# Substitutions in a nanobody designed against LSm1

The target was U6 snRNA-associated Sm-like protein LSm1: MNYMPGTASLIEDIDKKHLVLLRDGRTLIGFLRSIDQFANLVLHQTVERIHVGKKYGDIPRGIFVVRGENVVLLGEIVSENC

The starting nanobody, numbered sequentially along its chain, was: QVQLVQSGGGLVQAGGSLRLSCAASVRVEDLVVAGWYRQAPGKQRELVADIFSNGRTYYADSGKGRFTISRDNAKNTVYLQMNRLKPEDTAVYYCHAIDRADLDEQAWGQGTQVTVSS

Predicted structure:
């Protein structure tokens, strides 16, 4: 279920930087490199963004695999972060 | 859990070629990702190449056009073919993989030295 409509959209989003909101409240930012048939997402250069009030910090996670069932929101980040 | 055993590597002259091998204890088609990192003295470990379960590949800029990652499902082995080697490619190369059965664990090979002399 979770992968059917998002799978077609995610194929077009391969190699693009994404923000991923997980069911447990964690936010990930990384480059989407692969989506397998079980809707597992492989991210490269991933950071976990931790919000404290109006500020945030990033924890490097490197390569990170996300189960599609745990994704609440997936969105492409178009602006560059410098 | 997943065991990765590397082979290949060694000393080669600039312009030469090497093929690195990484044998997995599970079926390579069950790996969500498998590939290679490298670490030169005094530098951070960096991604070289990945192959994903659907066969799609990704190459870091440092080896793009010179390196080719592939797999042999019958032998449960991932290969990195490195052509037109440069002294800058000198590093310890590490095979890595993530098994679909255990997405929270990244497996690493033991490392193999590649030395490219001018």
């Amino acid at each position: 279920m979770n992968y059917m409509p998002g799978t077609a959209s995610l194929i077009e989003d391969i190699d693009k930087k994404h923000l991923v909101l997980l069911r447990d409240g964690r936010t990930l930012i990384g480059f989407l490199r692969s989506i397998d048939q079980f809707a597992n997402l492989v991210l490269h250069q991933t950071v976990e963004r931790i919000h404290v009030g109006k500020k945030y910090g990033d924890i490097p996670r490197g390569i990170f695999v996300v189960r599609g069932e745990n994704v609440v929101l997936l969105g492409e980040i178009v602006s560059e972060n410098c | 859990q997943v065991q990765l055993v590397q082979s290949g590597g060694g000393l080669v002259q600039a312009g030469g070629s090497l093929r690195l091998s990484c044998a997995a204890s599970v079926r390579v088609e069950d790996l969500v990702v498998a590939g290679w990192y490298r670490q030169a003295p005094g530098k951070q470990r960096e991604l070289v190449a990945d192959i994903f379960s659907n066969g799609r590949t990704y190459y870091a800029d440092s080896g793009k056009g010179r390196f080719t990652i592939s797999r042999d499902n019958a032998k449960n082995t991932v290969y990195l073919q490195m052509n037109r080697l440069k002294p800058e490619d000198t590093a310890v190369y590490y095979c890595h993989a993530i098994d679909r059965a255990d997405l929270d664990e990244q497996a690493w090979g033991q490392g193999t030295q590649v030395t490219v002399s001018s």

All structures and binding outcomes below are computational predictions, and none was measured.

## 1. Tyr58Trp

Tyr58, in the binder's CDR2, lay against target Arg33 and His44 and hydrogen-bonded to Arg33. The calculation favored replacing it with tryptophan, and this variant became the best design so far.

Trp58 gave up the hydrogen bond but still covered both residues, suggesting that a broad aromatic face mattered more than the hydroxyl. Binder framework residues Tyr37 and Leu47 also took over from Val33 in packing against target Ile63.

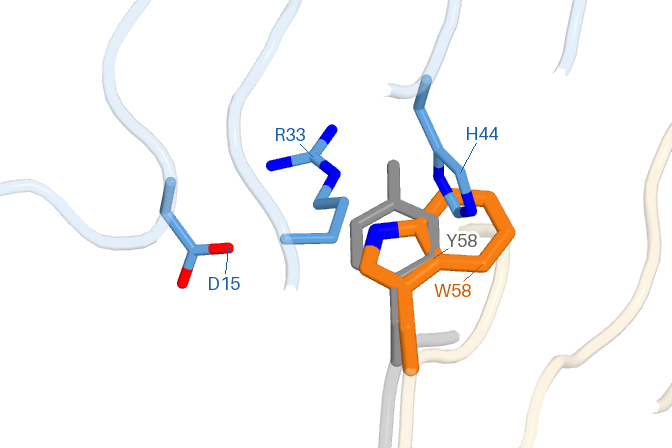
Tyr58Trp, with the old side chain in gray, the new one in orange, and target Asp15, Arg33 and His44 in blue. In every panel, a dashed line is a polar contact in that particular model; the text counts only contacts that most of the models share.

## 2. Phe52Leu

Leucine replaced Phe52, a CDR2 residue that rested on target Arg33, Ser34 and Val42. This variant was strongly disfavored and was set aside.

Leu52 reached only Arg33, and binder Val32, Arg56 and Arg100 each lost some packing. Binder Tyr37 gained a hydrogen bond to the backbone of target Ile63, and binder Asp50 a salt bridge to Arg33, but these apparently did not compensate.

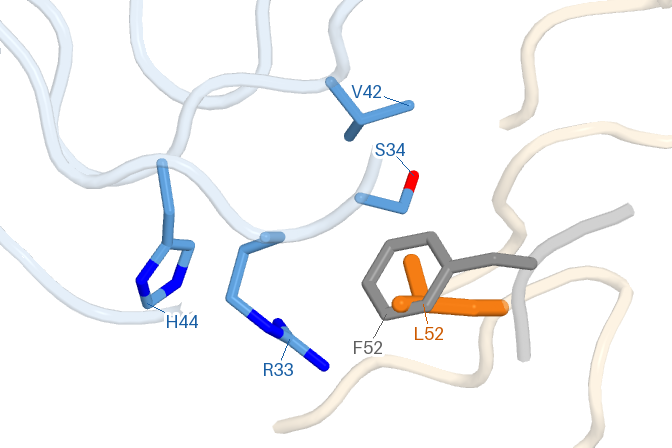
Phe52Leu beside target Arg33, Ser34, Val42 and His44.

## 3. Arg56Thr

Arg56 in CDR2 packed against target Ile14, formed a salt bridge with Asp15 and hydrogen-bonded to the backbone of Arg33. Threonine in its place was disfavored by the calculation, so arginine stayed.

Thr56 merely grazed target Ser34. A short, neutral side chain probably could neither span the gap nor complement the charge of Asp15.

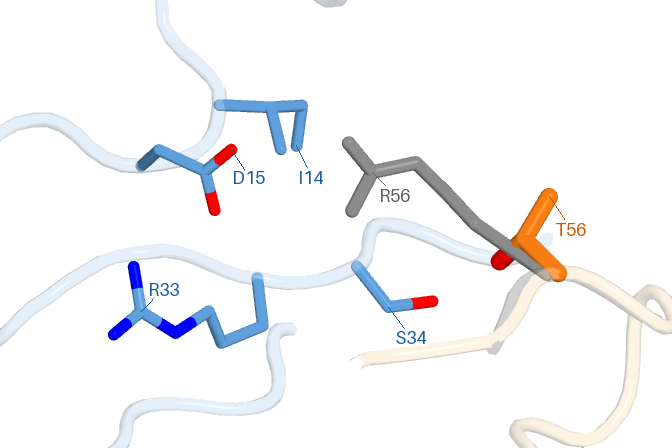
Arg56Thr with target Ile14, Asp15, Arg33 and Ser34.

## 4. Val33Pro

The binder's Val33, in CDR1, was only lightly touching target Val42 and Ile63 when it was changed to proline. The calculation strongly disfavored the substitution, and it was dropped.

The binder shifted, placing Pro33 against target Arg33 and Ser34. Binder Asp50 lost its hydrogen bond to target His44, while binder Val32 and Leu47 left target Val65 and Ile63, respectively. Proline restricts the backbone and lacks an amide hydrogen, so it may have disturbed the geometry that positioned its neighbors.

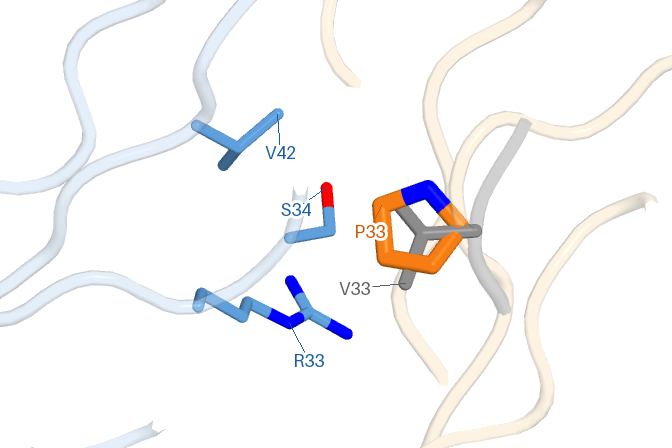
Val33Pro with target Arg33, Ser34 and Val42, the earlier binder superimposed on the variant's pose.

## 5. Arg56Ile

Isoleucine was placed at binder position 56, where arginine engaged target Ile14, Asp15 and the Arg33 backbone. This was heavily disfavored, and Arg56 was retained.

The variant could not be placed reliably on the target, so it had no contacts to interpret. Like threonine, isoleucine lacks arginine's reach and positive charge, a plausible reason for both results.

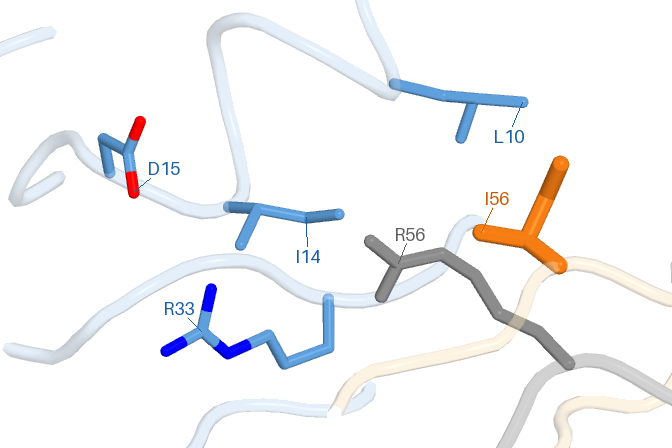
Arg56Ile near target Leu10, Ile14, Asp15 and Arg33.

## 6. Trp58Asp

The binder's Trp58, lying across target Arg33 and His44, was exchanged for aspartate. The calculation disfavored this by a wide margin, and tryptophan stayed.

No dependable binding orientation emerged. Although aspartate could in principle pair with Arg33, it probably could not replace the surface of an aromatic ring.

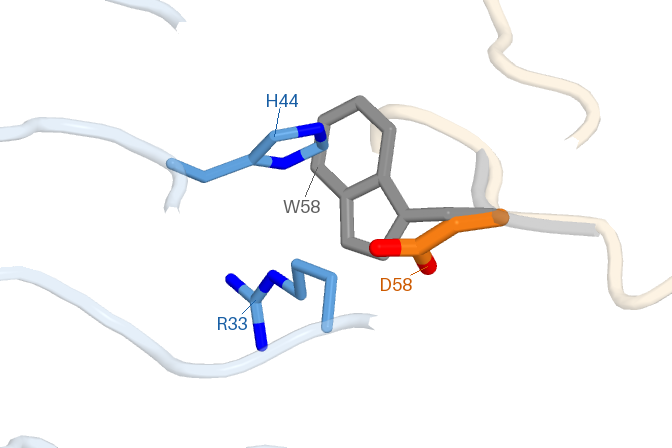
Trp58Asp with target Arg33 and His44, the variant superimposed on the earlier design's pose.

## 7. Ile98Phe

In CDR3, Ile98 packed against target Val65 and was replaced with phenylalanine. The variant was favored by the calculation, so Phe98 joined Trp58 in the best design so far.

The ring contacted target Ile63 as well as Val65, likely covering this hydrophobic patch more fully. Binder Arg100 formed a salt bridge with target Asp36, while binder Val32 and Arg56 lost their packing against Val65 and Ile14, respectively.

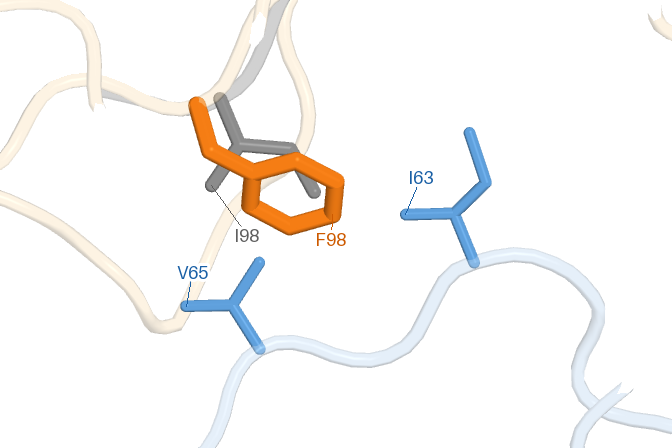
Ile98Phe beside target Ile63 and Val65.

## 8. Val32Ile and Phe52Pro

Isoleucine replaced Val32 in CDR1, which only brushed target Asp36, Asn40, Val42 and Val65. At the same time, proline replaced binder Phe52, which rested on target Arg33, Ser34 and Val42. The calculation favored the pair, and both were carried forward.

Ile32 packed against Val42 and Val65, while Pro52 touched only Arg33. Binder Asp50 gained a salt bridge to Arg33, and target Ile63 gained packing from binder Val33 and a backbone hydrogen bond from binder Tyr37. Binder Asp50 and Arg100 lost some packing.

The same gains elsewhere had accompanied the disfavored Phe52Leu, so they cannot alone explain the outcome. Ile32 may have covered Val42 as the phenyl ring left it, but neither substitution was tested separately.

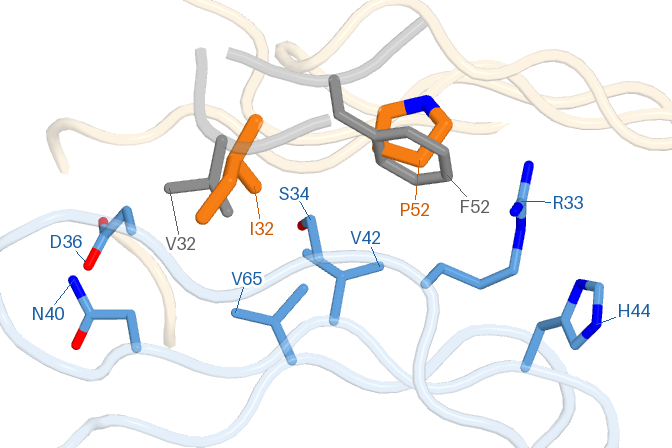
Val32Ile and Phe52Pro with target Arg33, Ser34, Asp36, Asn40, Val42, His44 and Val65.

## 9. Trp58Leu

Leucine was substituted for binder Trp58, which still covered target Arg33 and His44. Compared with the best design so far, the variant was strongly disfavored and was not kept.

Leu58 held on to Arg33 alone. Binder Leu47 also left His44, and binder Tyr37 lost its hydrogen bond to target Ile63. Together with the tyrosine and aspartate results, this suggested a need for a large, flat ring, which hydrophobicity alone did not satisfy.

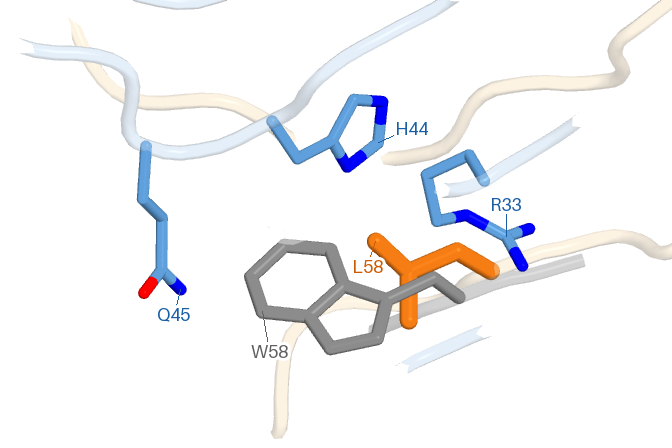
Trp58Leu near target Arg33, His44 and Gln45.

## 10. Asp50Tyr and Arg56Tyr

Both of these charged CDR2 residues became tyrosine. Asp50 had formed a salt bridge with target Arg33 and a hydrogen bond with His44. Arg56 had engaged target Ile14, Asp15 and the Arg33 backbone, though it sat near Arg33's own positive charge. The calculation heavily disfavored the combination, and neither substitution was kept.

The model gave no trustworthy placement for the binder. Removing the charge pairs probably outweighed any relief of repulsion between the arginines, although the effects of the substitutions could not be separated.

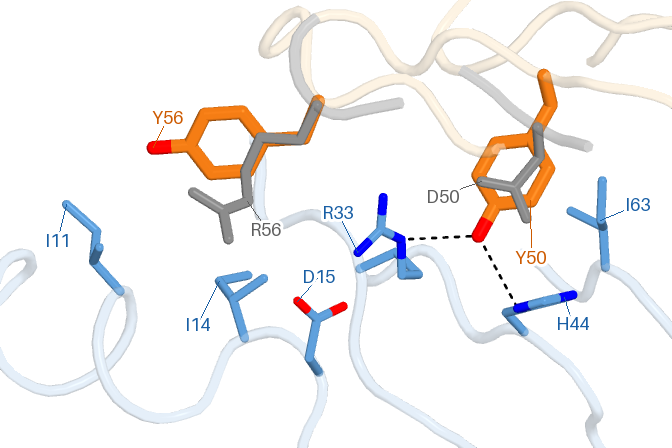
Asp50Tyr and Arg56Tyr with target Ile11, Ile14, Asp15, Arg33, His44 and Ile63.

## 11. Pro52Tyr

Binder Pro52, which contacted target Arg33, was changed to tyrosine. This variant was strongly disfavored, leaving proline in place.

Tyr52 itself packed against target Arg33, Ser34 and Val42 and hydrogen-bonded to His44. However, binder Asp50 lost its salt bridge, Tyr37 its hydrogen bond to target Ile63, and Val33 its packing there. Those interactions had appeared with leucine or proline at position 52, so a ring may have obstructed them. Small size was evidently not sufficient either, given the outcome with leucine.

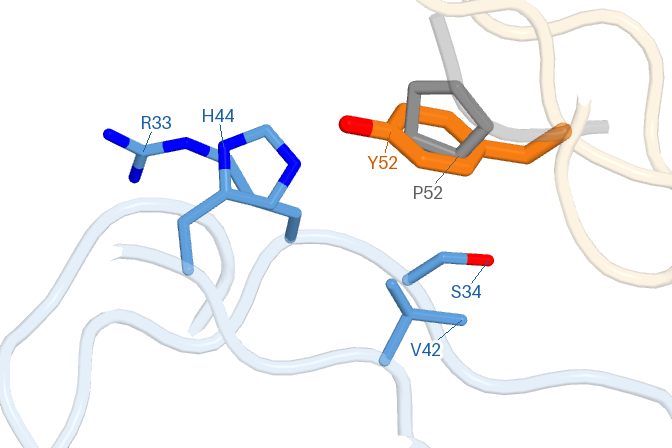
Pro52Tyr beside target Arg33, Ser34, Val42 and His44.

## 12. Ile32Asn

Asparagine took the place of binder Ile32, which sat against target Val42 and Val65. The calculation disfavored it by a large margin, and isoleucine remained.

Asn32 kept Val65 but lost Val42. A polar amide was probably a poor partner for these valines, and new contacts from binder Asn54 to target Ser34 and binder Phe98 to target Phe64 did not rescue it.

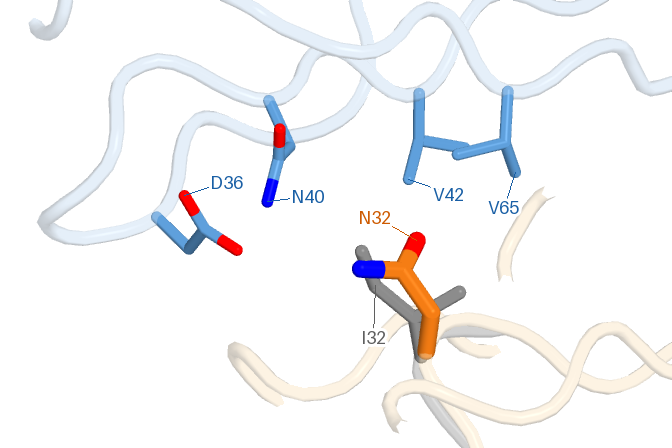
Ile32Asn with target Asp36, Asn40, Val42 and Val65.

## 13. Leu103Asp

Leu103 in CDR3 lay against target Asn40, Val65 and Arg67. Changing it to aspartate was strongly disfavored, so leucine was retained.

Asp103 made no persistent contact with the target, even with the oppositely charged Arg67. Binder Asp104 paired with target Arg26, but binder Asp50 lost its salt bridge, and Ile32 and Val33 lost some packing. The site seemed to need a nonpolar side chain, perhaps because burying a carboxylate beside Val65 is costly.

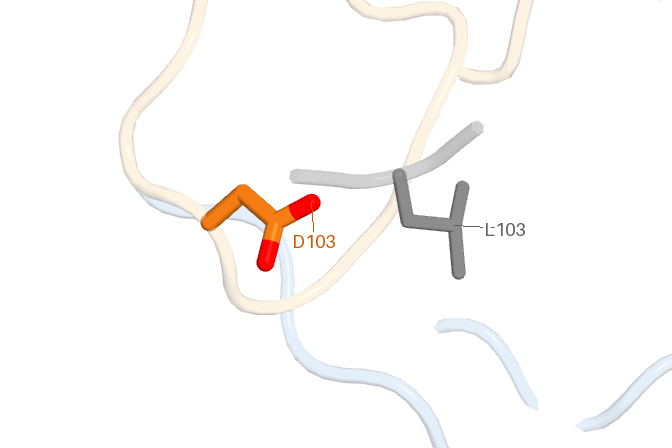
Leu103Asp, with the earlier binder superimposed on the variant's pose.

## 14. Asp50Leu

Binder Asp50, the polar partner of target Arg33 and His44, was replaced with leucine. The calculation heavily disfavored this variant, and it was discarded.

The prediction did not settle on a reliable complex. Leucine resembles aspartate in shape, but its side chain forms neither salt bridges nor hydrogen bonds, which pointed to the carboxylate as the important feature.

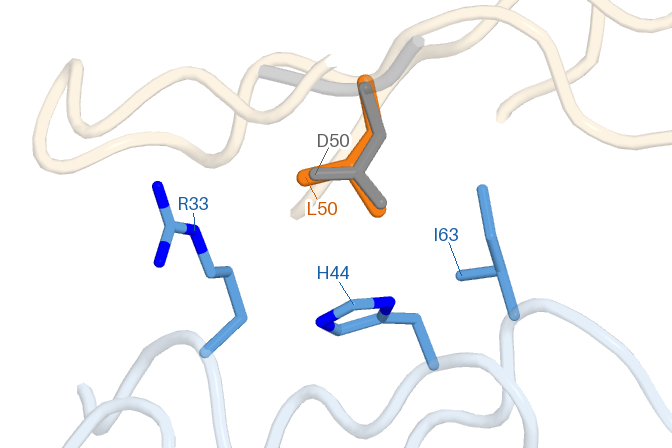
Asp50Leu near target Arg33, His44 and Ile63.

## 15. Ile32Lys and Asn54Lys

Lysines replaced binder Ile32, which touched target Val42 and Val65, and Asn54 in CDR2, which hydrogen-bonded to the backbone of target Arg33. The pair was strongly disfavored and went no further.

The binder's placement was too uncertain to assign contacts. Lys32 would have brought a charge to a hydrophobic patch, and Lys54 a positive charge near Arg33, so either or both could have been responsible.

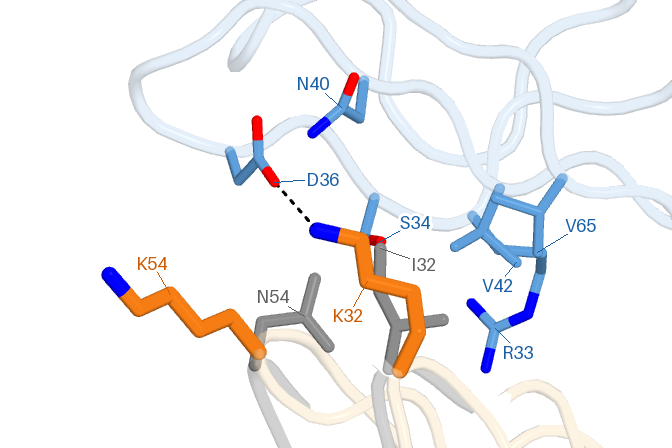
Ile32Lys and Asn54Lys with target Arg33, Ser34, Asp36, Asn40, Val42 and Val65.

## 16. Asp50Phe

Phenylalanine was introduced at binder position 50, where aspartate bridged target Arg33 and His44. It was disfavored by a wide margin, and Asp50 stayed.

Phe50 packed against target Arg33, His44 and Ile63 but made no polar bonds, and binder Leu47, Pro52 and Asn54 each lost contact with His44 or Arg33. As with leucine, nonpolar surface appeared to be no substitute for the carboxylate.

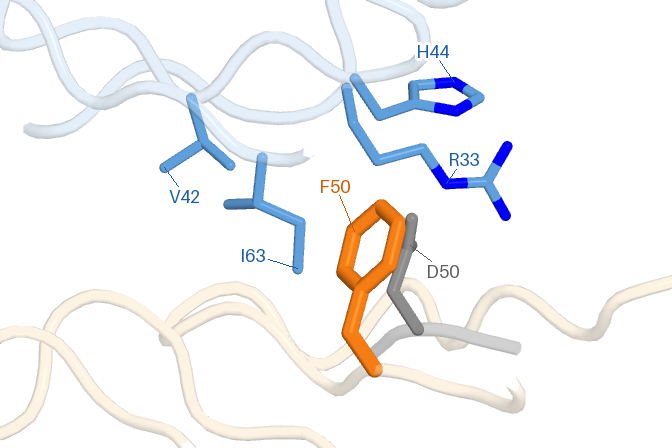
Asp50Phe beside target Arg33, Val42, His44 and Ile63.

## 17. Thr57Glu

Thr57 in CDR2, in only glancing contact with target Arg33, became glutamate. The calculation was essentially indifferent, and threonine was kept.

Glu57 likewise just skimmed Arg33 and formed no salt bridge, suggesting that this side chain lay at the margin of the interface.

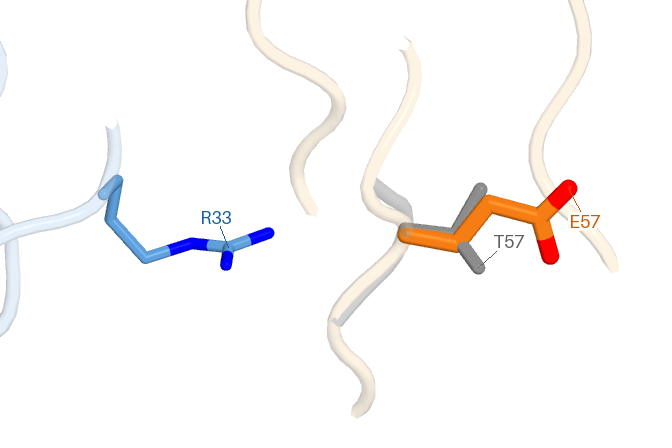
Thr57Glu near target Arg33.

## The final design and what the predictions favor

The best design overall was variant 8, carrying Val32Ile, Phe52Pro, Tyr58Trp and Ile98Phe. The calculation strongly favored it over the starting nanobody, and its interface was predicted with confidence.

Its sequence was: QVQLVQSGGGLVQAGGSLRLSCAASVRVEDLIVAGWYRQAPGKQRELVADIPSNGRTWYADSGKGRFTISRDNAKNTVYLQMNRLKPEDTAVYYCHAFDRADLDEQAWGQGTQVTVSS

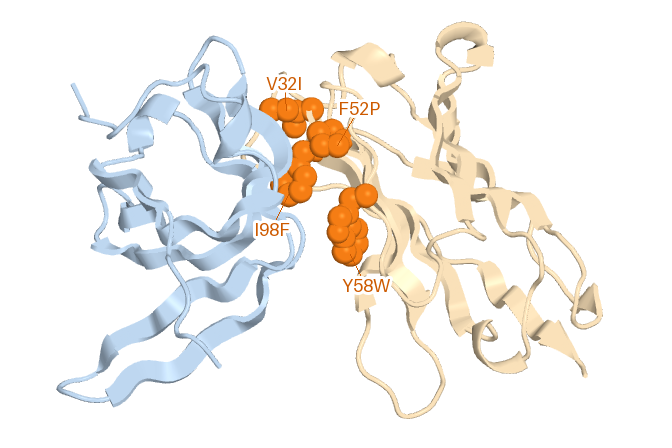
The final complex, with the target in pale blue, the binder in pale orange, and side chains that differ from the start as orange spheres.

Around target Arg33 and His44, the predictions favored a carboxylate at binder position 50 and a broad aromatic ring at 58, with a long, positive side chain at 56 reaching target Asp15. Proline at 52 was favored together with Ile32. Binder Tyr37 and Asn54 added hydrogen bonds to the target backbone, although neither was varied alone.

Over target Val42, Ile63 and Val65, the predictions favored substantial hydrophobic side chains, as supplied by binder Ile32, Phe98 and Leu103. They argued against polar or charged residues at 32 and 103, proline at 33, leucine or tyrosine at 52, nonaromatic residues at 58, and removing the charge at 50 or 56.